Scientist: A methionine flanked by prolines sits in a strand of our target, a DUF2604 domain-containing protein from Brevundimonas. The site around it also takes in part of a helix, and the binder is a nanobody.

The target sequence is MSPQKPDDPSKGPKDKPPNKITITVIYNGAPMPLEVSVNQALQAVLQDALQLFGIGAGPLLFNEAGQELALNQSVKDAGLVEGSRVLLRPRAVAGGVPCG

The starting nanobody is DVQLVESGGGLVQPGGSLRLSCAASESISSYRIRAWYRQGPGEQRELVAVITKKWLDGYADSVKGRFTISRDNAKNMVYLLMSNLRPEDTAVYYCNRYSNGPWGQGTQVTVSS

Co-folded model of the target and the binder:
């Protein structure tokens, strides 16, 4: 099917369904698609990713450049778009947690 | 409120195949059923496969190359085709959006040597 510019008036900006995109979350080298809302805070995206993989707290979100993504911004504010890739991996243990 | 019914499980020999089905009480295209999970005896429920509305799919490493998730919106169904089954695939299989409930009753798959 050729990519069509949808000229349907009901498909205009005011009638657009929820602002959801699909990103790729990579955990231990395993890419998995995750559907998120563009207005969703990255803290909630992290929770969704943990729930998707069925893993506990600890991992954080990183972009492909290896930079940690601030969790108090939205998907849109983080610049994530359809097809964006994020890494779900534990916080580095440099600086350690020797106790408390 | 969506009701989920898993089916297609059974007893199969190692190396065998099964196709699991998941029916929802509402249209699949409007409901976000996108994943299969399984729970073996004494284990936590784990993600097996996921598919999005873009038909992008993902698989746990343990099932890659053996399992295929698919969706048929006209029939309001999500499927999991399992091939080359192994005893460690023995589990109750569930479909859901992600790992958050509500859960259906699941369908038992038993791979016995």
């Amino acid at each position: 099917m050729s990519p069509q510019k949808p000229d349907d008036p009901s498909k205009g900006p005011k009638d657009k369904p929820p602002n959801k995109i699909t990103i790729t979350v990579i955990y231990n080298g395993a890419p998995m698609p995750l559907e998120v809302s563009v207005n969703q805070a990255l803290q909630a995206v992290l929770q969704d990713a943990l729930q998707l993989f069925g893993i506990g707290a600890g991992p954080l979100l990183f972009n492909e450049a290896g930079q940690e993504l601030a969790l108090n911004q939205s998907v849109k504010d983080a610049g994530l778009v359809e097809g964006s890739r994020v890494l779900l991996r534990p916080r580095a243990v440099a600086g350690g947690v020797p106790c408390g | 409120d969506v009701q989920l019914v898993e089916s297609g499980g059974g007893l199969v020999q190692p190396g065998g195949s099964l196709r699991l089905s998941c029916a929802a009480s509402e249209s699949i295209s409007s409901y976000r059923i996108r994943a299969w999970y399984r729970q073996g005896p004494g284990e936590q429920r784990e993600l097996v496969a996921v598919i999005t509305k873009k038909w992008l799919d993902g698989y746990a490493d343990s099932v890659k190359g053996r399992f295929t998730i698919s969706r048929d919106n006209a029939k309001n169904m999500v499927y999991l085709l399992m091939s080359n089954l192994r005893p460690e695939d023995t589990a109750v299989y569930y479909c859901n959006r992600y790992s958050n409930g509500p859960w259906g009753q699941g369908t038992q798959v038993t791979v016995s040597s």

How should I read the comparisons?

Colleague: Every structure and change in binding here is a computational prediction, not an observation. Each variant is made from, and compared with, the best design so far, which we call the template. Numbering is sequential along each chain and follows no antibody scheme.

Scientist: What does I33Y in the binder's CDR1 do?

Colleague: The starting design cannot be placed reliably, so I33 has no contacts to describe. The mutation is predicted to improve binding, and this variant becomes the template. Y33 rests against target L34 and hydrogen-bonds to the backbone of target E35. Tyrosine probably suits this strand by offering both a nonpolar ring and a hydroxyl.

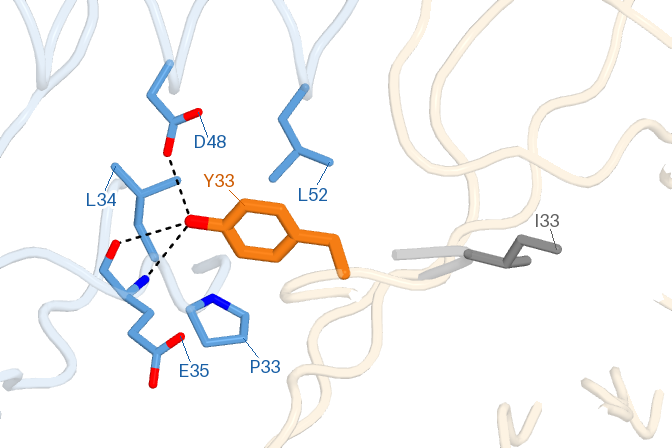
I33Y near target L34 and E35, with the old side chain gray, the new one orange and target residues blue. The close-ups each come from a single predicted structure, whose polar contacts are dashed; the discussion ignores those that don't recur across predictions.

Scientist: And R32K, Y33G and A35R together, all in CDR1?

Colleague: Binder R32 forms a salt bridge with target D48, Y33 holds target L34 and E35, and A35 has no lasting contact. The set is predicted to impair binding severely, so the template stays. No dependable pose emerges. Losing the ring is a plausible cause, though the mutations cannot be separated.

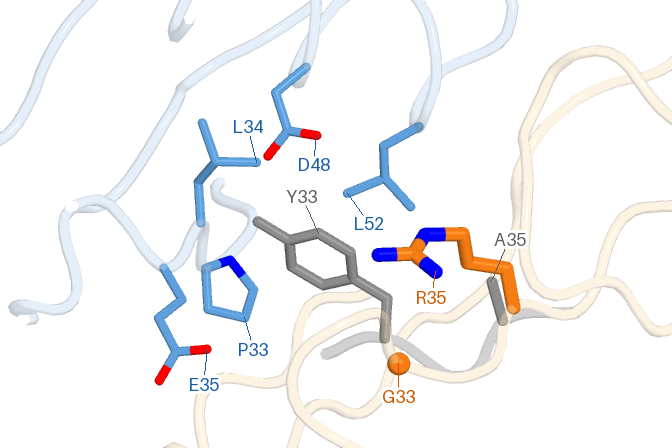
A35R and Y33G, with target L34, E35 and D48.

Scientist: What about R32K alone, changing only the partner of target D48?

Colleague: Predicted binding is essentially unchanged, and the template keeps arginine. K32 lies against target E35 instead of pairing with D48, while binder V50 loses contact with target L52. Either positive side chain seems acceptable here.

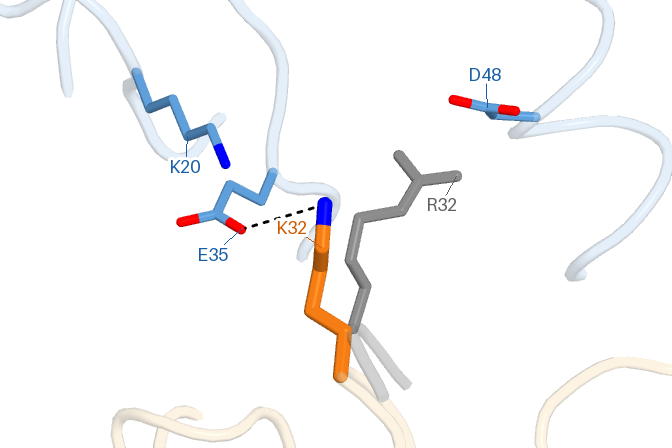
R32K among target K20, E35 and D48.

Scientist: Suppose G58T in CDR2 joins R97K and S99P in CDR3.

Colleague: Binder G58 grazes target P31, M32 and P33, and R97 has no regular partner. S99 hydrogen-bonds to the backbone of target Q51 and G54, including a backbone-to-backbone bond with Q51. This variant is predicted to impair binding greatly and is dropped. Its placement is uncertain. Proline lacks a backbone NH and restricts the loop, which could disrupt that bonding, but the other mutations may contribute.

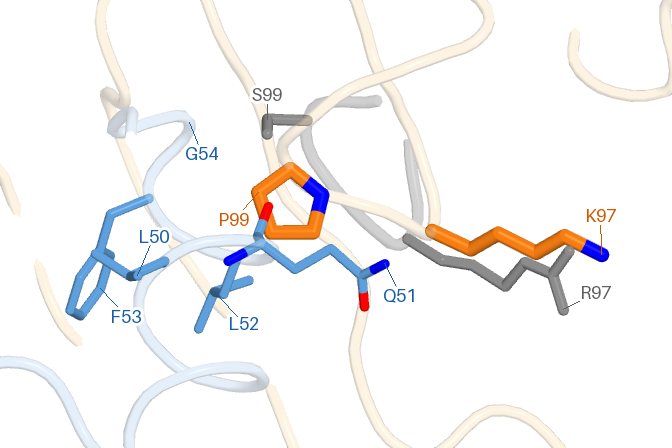
S99P and R97K beside target Q51, L52 and G54.

Scientist: How does S99D fare, given that serine's bonds to the target backbone?

Colleague: It is predicted to impair binding, so serine stays. There is no reliable pose to inspect, but backbone carbonyls near the end of a helix would probably suit a hydroxyl better than a negative charge.

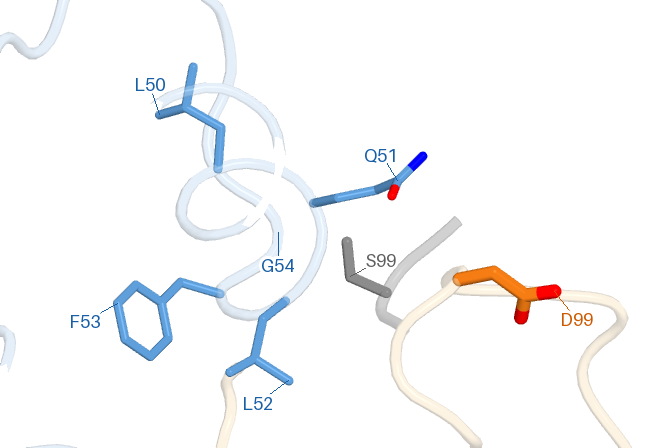
S99D with target Q51 and G54.

Scientist: What happens with Y33W plus Y98S in CDR3?

Colleague: Binder Y33 meets target L34 and the E35 backbone, while Y98 leans on target Q51. The pair is predicted to improve binding and is carried forward. W33 reaches from target L34 to D48, Q51 and L52, whereas S98 only brushes Q51. The larger ring may help by spanning strand and helix, though the gain could also come from position 98.

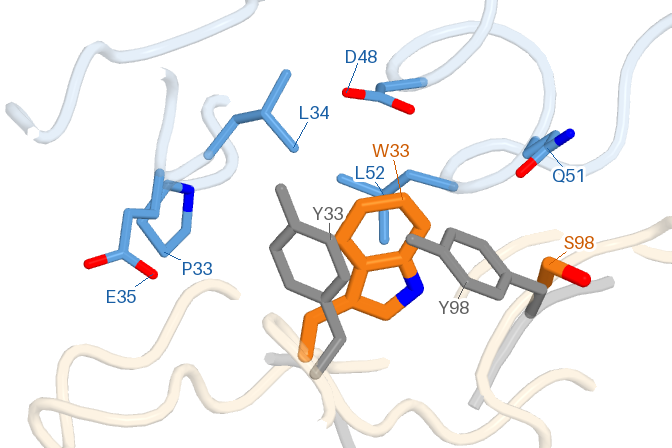
Y33W and Y98S, with target L34, D48, Q51 and L52.

Scientist: And L56K in CDR2?

Colleague: Binder L56 sits against target T22 and P33. Lysine is predicted to improve binding and enters the template. It touches the same residues, and binder S99 loses its backbone-to-backbone bond with target Q51, so the contacts do not explain the gain.

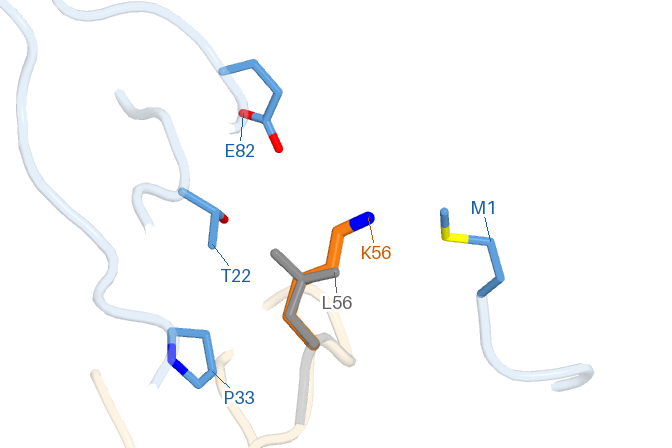
L56K near target T22, P33 and E82.

Scientist: What do S29G in CDR1 and V50L in CDR2 do?

Colleague: Binder S29 makes no consistent contact, while V50 nestles against target M32, P33 and L52. Together the mutations are predicted to impair binding, and neither is kept. L50 has the same partners, and G29 still has none. Leucine may fit this nonpolar patch less neatly, or glycine may loosen CDR1.

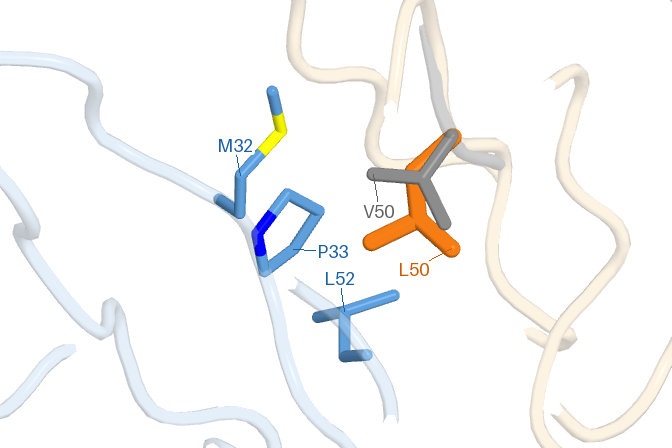
V50L with target M32, P33 and L52.

Scientist: Take W33Y with the CDR2 mutations K53R and D57T.

Colleague: In this template, W33 contacts target L34, Q51 and L52, K53 lies near the similarly charged target K20, and D57 skims target P33. The combination is predicted to improve binding and becomes the template. R53, still near K20, now rests on target E35 and forms a salt bridge with it. Y33 retains L34 and L52, and T57 remains peripheral. The new charge pair is a likely contributor, although it is not isolated.

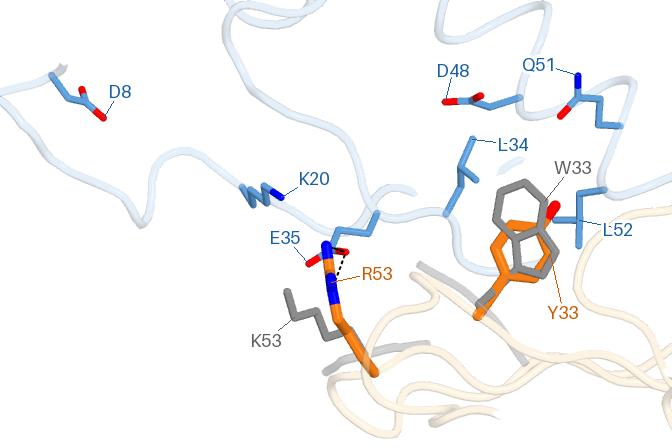
W33Y and K53R among target K20, L34, E35 and L52.

Scientist: What comes of R32N, R53K and K56F?

Colleague: Binder R32 bonds to the target's E35 backbone and pairs with D48, R53 pairs with E35, and K56 touches target T22 and P33. These mutations are predicted to impair binding sharply, leaving the template as it is. N32 only grazes target K20 and E35, K53 hardly reaches E35, and F56 keeps lysine's partners. The lost salt bridges probably matter most.

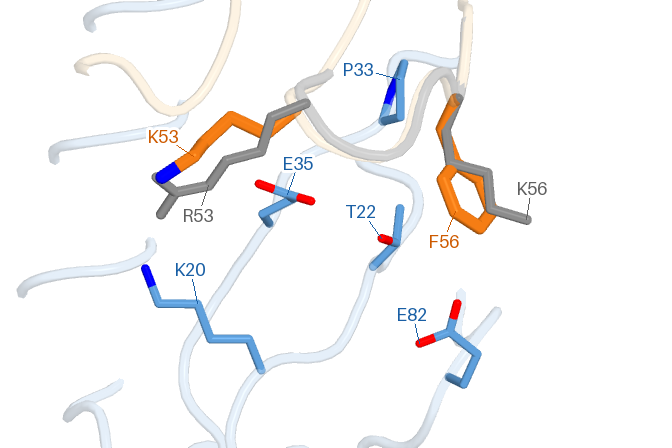
K56F and R53K near target T22, P33 and E35.

Scientist: How about V50Y, G58W and Y59F in CDR2?

Colleague: Binder V50 occupies the patch of target M32, P33 and L52, with G58 and Y59 lightly touching around target P31 and M32. The variant is predicted to impair binding heavily and is set aside. It has no trustworthy pose. Large rings replacing valine and glycine may crowd the target strand.

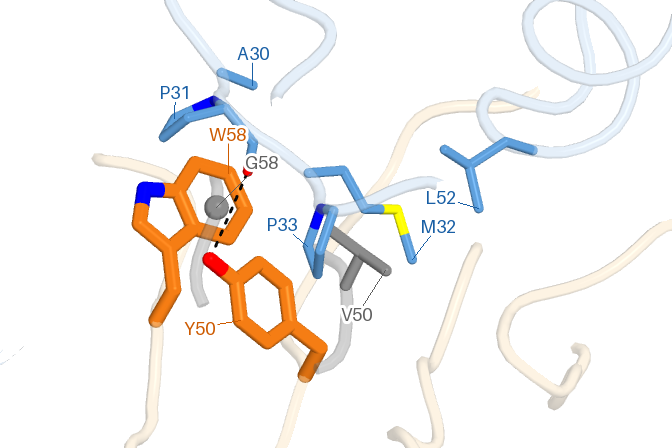
V50Y and G58W with target P31, M32, P33 and L52.

Scientist: And Y33W with R53H?

Colleague: Binder Y33 lies on target L34 and L52, and R53 has its salt bridge to target E35. This pair is predicted to impair binding greatly, so the template holds. W33 adds contact with target D48, while H53 touches and hydrogen-bonds to E35. Histidine is shorter and mostly neutral, so it probably cannot replace the charge pair.

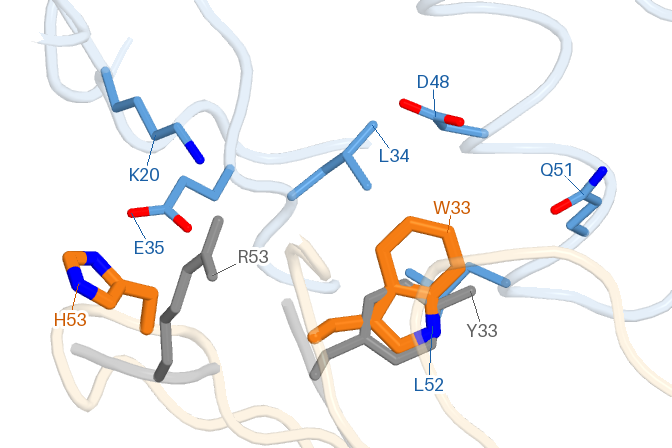
Y33W and R53H beside target L34, E35, D48 and L52.

Scientist: From those same starting contacts, what if Y33W comes with R53K?

Colleague: That is predicted to impair binding too, though less severely, and is not adopted. W33 meets target L34, Q51 and L52, but K53 scarcely touches target E35. Alongside tryptophan, lysine thus does better than histidine, perhaps by keeping the charge. Arginine's longer reach may be what secures E35.

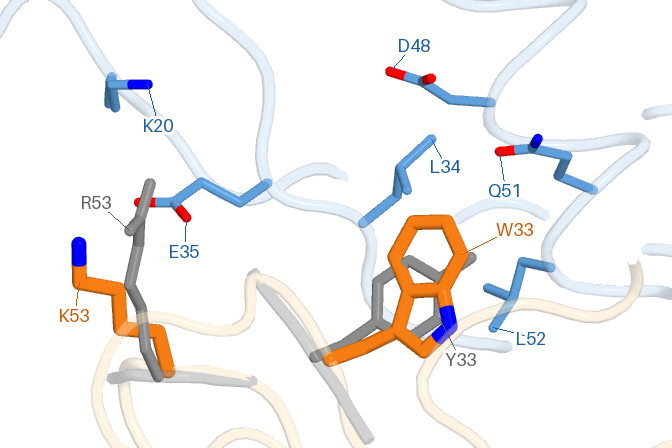
Y33W and R53K with target L34, E35, Q51 and L52.

Scientist: What follows from Y31F in CDR1 with T52L and K54N in CDR2?

Colleague: Binder Y31 has no stable contact, T52 rests on target P33, and K54 hydrogen-bonds to the backbone of target K20. The set is predicted to improve binding and gives a new template. Binder L52 covers target P33 and L34, N54 hydrogen-bonds to target T22, and F31 stays unengaged. Elsewhere, binder K56 trades target P33 for a salt bridge with target E82, and binder Y33 leaves L34. Fuller nonpolar coverage of the strand may help, as may the new polar pairings.

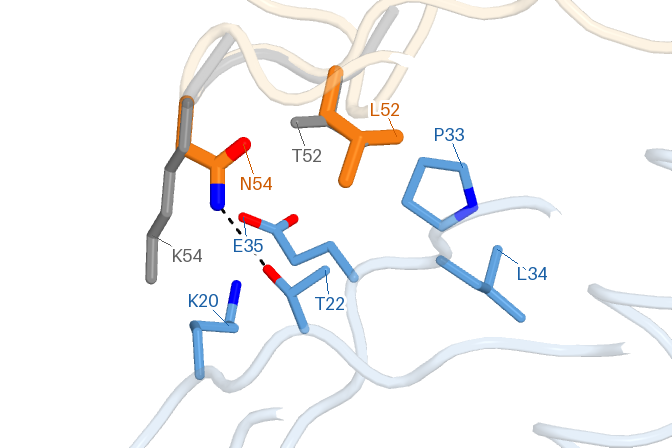
T52L and K54N near target K20, T22, P33 and L34.

Scientist: Consider V50I, G58T, S98H and S99T.

Colleague: Binder V50 sits on its nonpolar patch and G58 skims the target strand, while S98 brushes target Q51 and S99 bonds to its backbone. The combination is predicted to impair binding severely and is discarded. No convincing pose remains. Every replacement adds bulk, so crowding is plausible, but where is unclear.

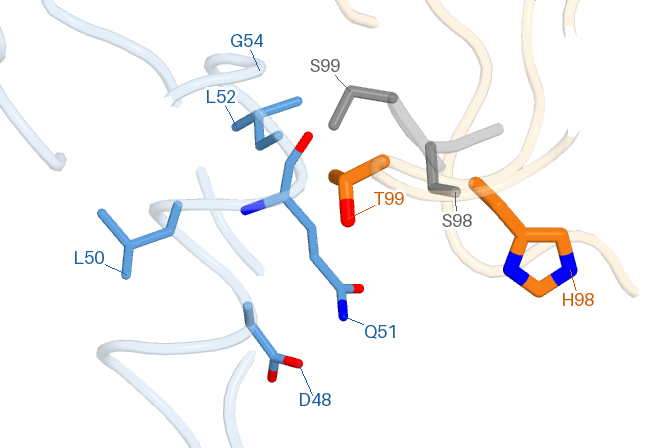
S99T and S98H with target D48, Q51 and G54.

Scientist: And S98E alone, where serine only lightly touches target Q51?

Colleague: This single mutation is predicted to impair binding greatly, so S98 remains. The pose shifts, E98 finds no lasting partner, and binder S99 loses a hydrogen bond to the Q51 backbone. Earlier templates accommodate tyrosine here, so charge seems a likelier problem than size, perhaps because the target helix carries D48.

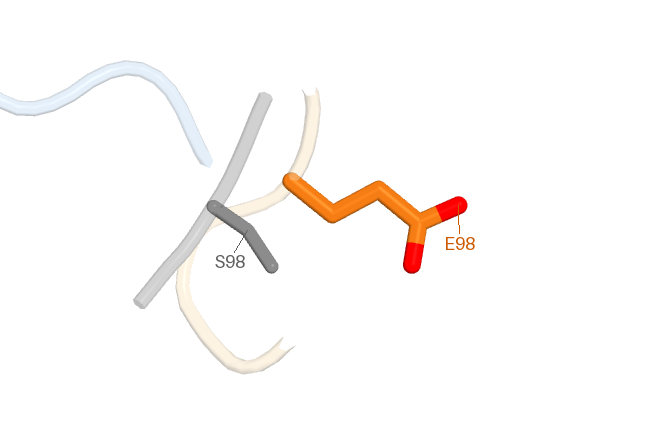
S98E on the binder, with no target residue near enough to be drawn.

Scientist: What about R32N, Y59F and S99T?

Colleague: Binder R32 touches target E35 and pairs with D48, Y59 grazes target P31 and M32, and S99 bonds to the target's Q51 backbone. Together the mutations are predicted to impair binding strongly, and the template stands. N32 has only glancing contact with target K20 and E35, F59 behaves like tyrosine, and T99 rests on Q51 without the hydrogen bonds. Losing the salt bridge or those bonds could account for it.

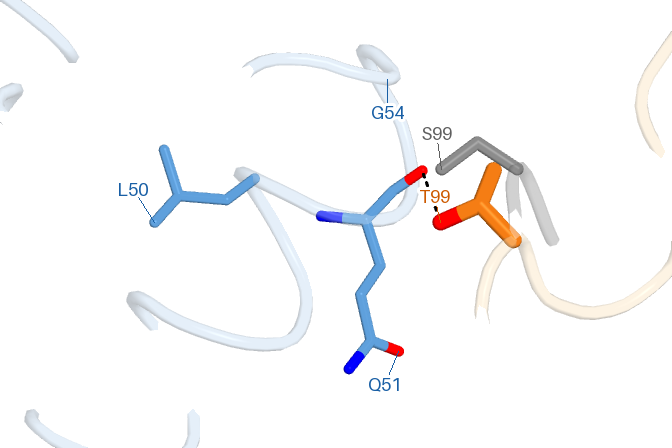
S99T beside target L50, Q51 and G54.

Scientist: And R32K, R34M, K56S and G101A, spread across the CDRs?

Colleague: Binder R32 engages target E35 and D48, K56 touches target T22 and pairs with E82, and neither R34 nor G101 has a regular partner. This variant is predicted to improve binding and becomes the template. K32 keeps arginine's contacts and adds a hydrogen bond to the E35 backbone. S56 lies against target P33, without the E82 bridge, while M34 and A101 remain unengaged. Since R32K alone is neutral in an earlier template, the gain may depend on context or loop shape; the contacts do not settle it.

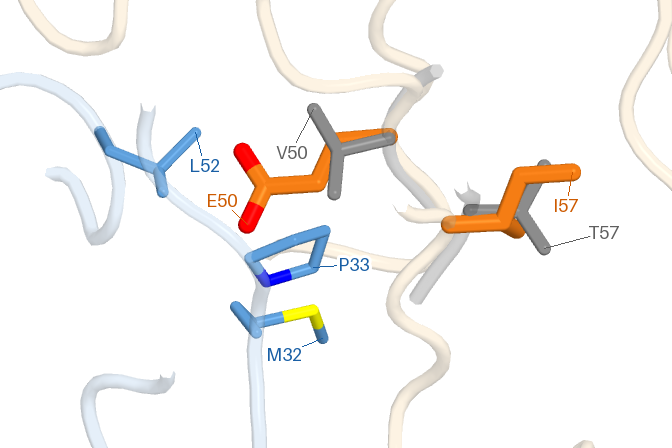
V50E and T57I with target M32, P33 and L52.



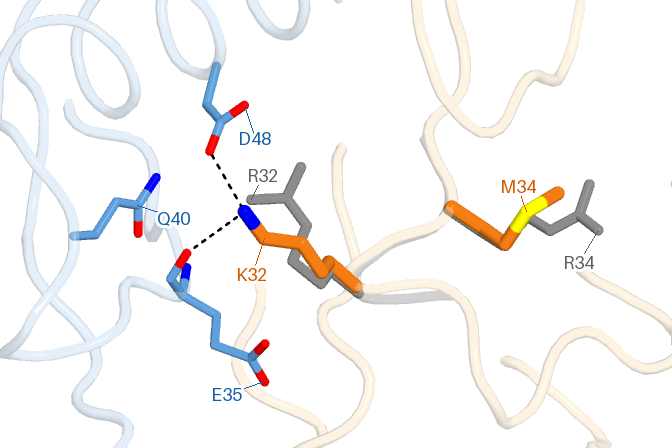
R32K and R34M near target E35, Q40 and D48.

Scientist: How do V50E and T57I fare when made from the preceding template, the one that still has R32 and K56?

Colleague: There, binder V50 contacts target M32, P33 and L52, and T57 just reaches P33. The pair is predicted to impair binding greatly and is not carried forward. The binder cannot be placed with confidence. Burying a charge against that nonpolar patch is the likely cost, though T57I is not examined separately.

Scientist: Which design is best overall?

Colleague: It is the variant with R32K, R34M, K56S and G101A, which has a confidently modelled interface and is predicted to bind far better than the start.

Its sequence is DVQLVESGGGLVQPGGSLRLSCAASESISSFKYMAWYRQGPGEQRELVAVILRNWSTGYADSVKGRFTISRDNAKNMVYLLMSNLRPEDTAVYYCNRSSNAPWGQGTQVTVSS

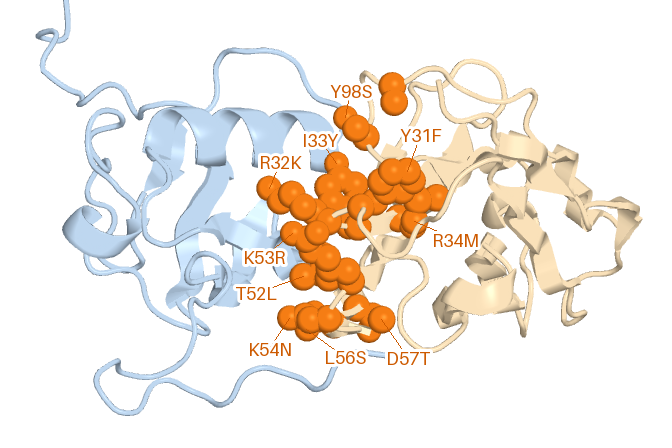
The whole final complex, with the target pale blue, the binder pale orange and side chains that differ from the start as orange spheres.

Scientist: So what does this target want from a binder?

Colleague: The predictions favor a nonpolar center. Binder V50 and framework L47 meet target M32 and L52, binder L52 covers target P33 and L34, and an aromatic residue at binder position 33 reaches target L52, whose backbone bonds to framework Y37. Around that center, they favor lysine or arginine at binder position 32 for target D48, arginine at 53 for target E35, and serines at 98 and 99 for target Q51, with N54 bonding to target T22. Position 56 accepts varied side chains.

They disfavor acidic residues at binder positions 98 and 99. Less certainly, because those mutations come in groups, they also argue against extra bulk or charge at 50, larger residues at 58, and losing the salt bridges to target E35 and D48.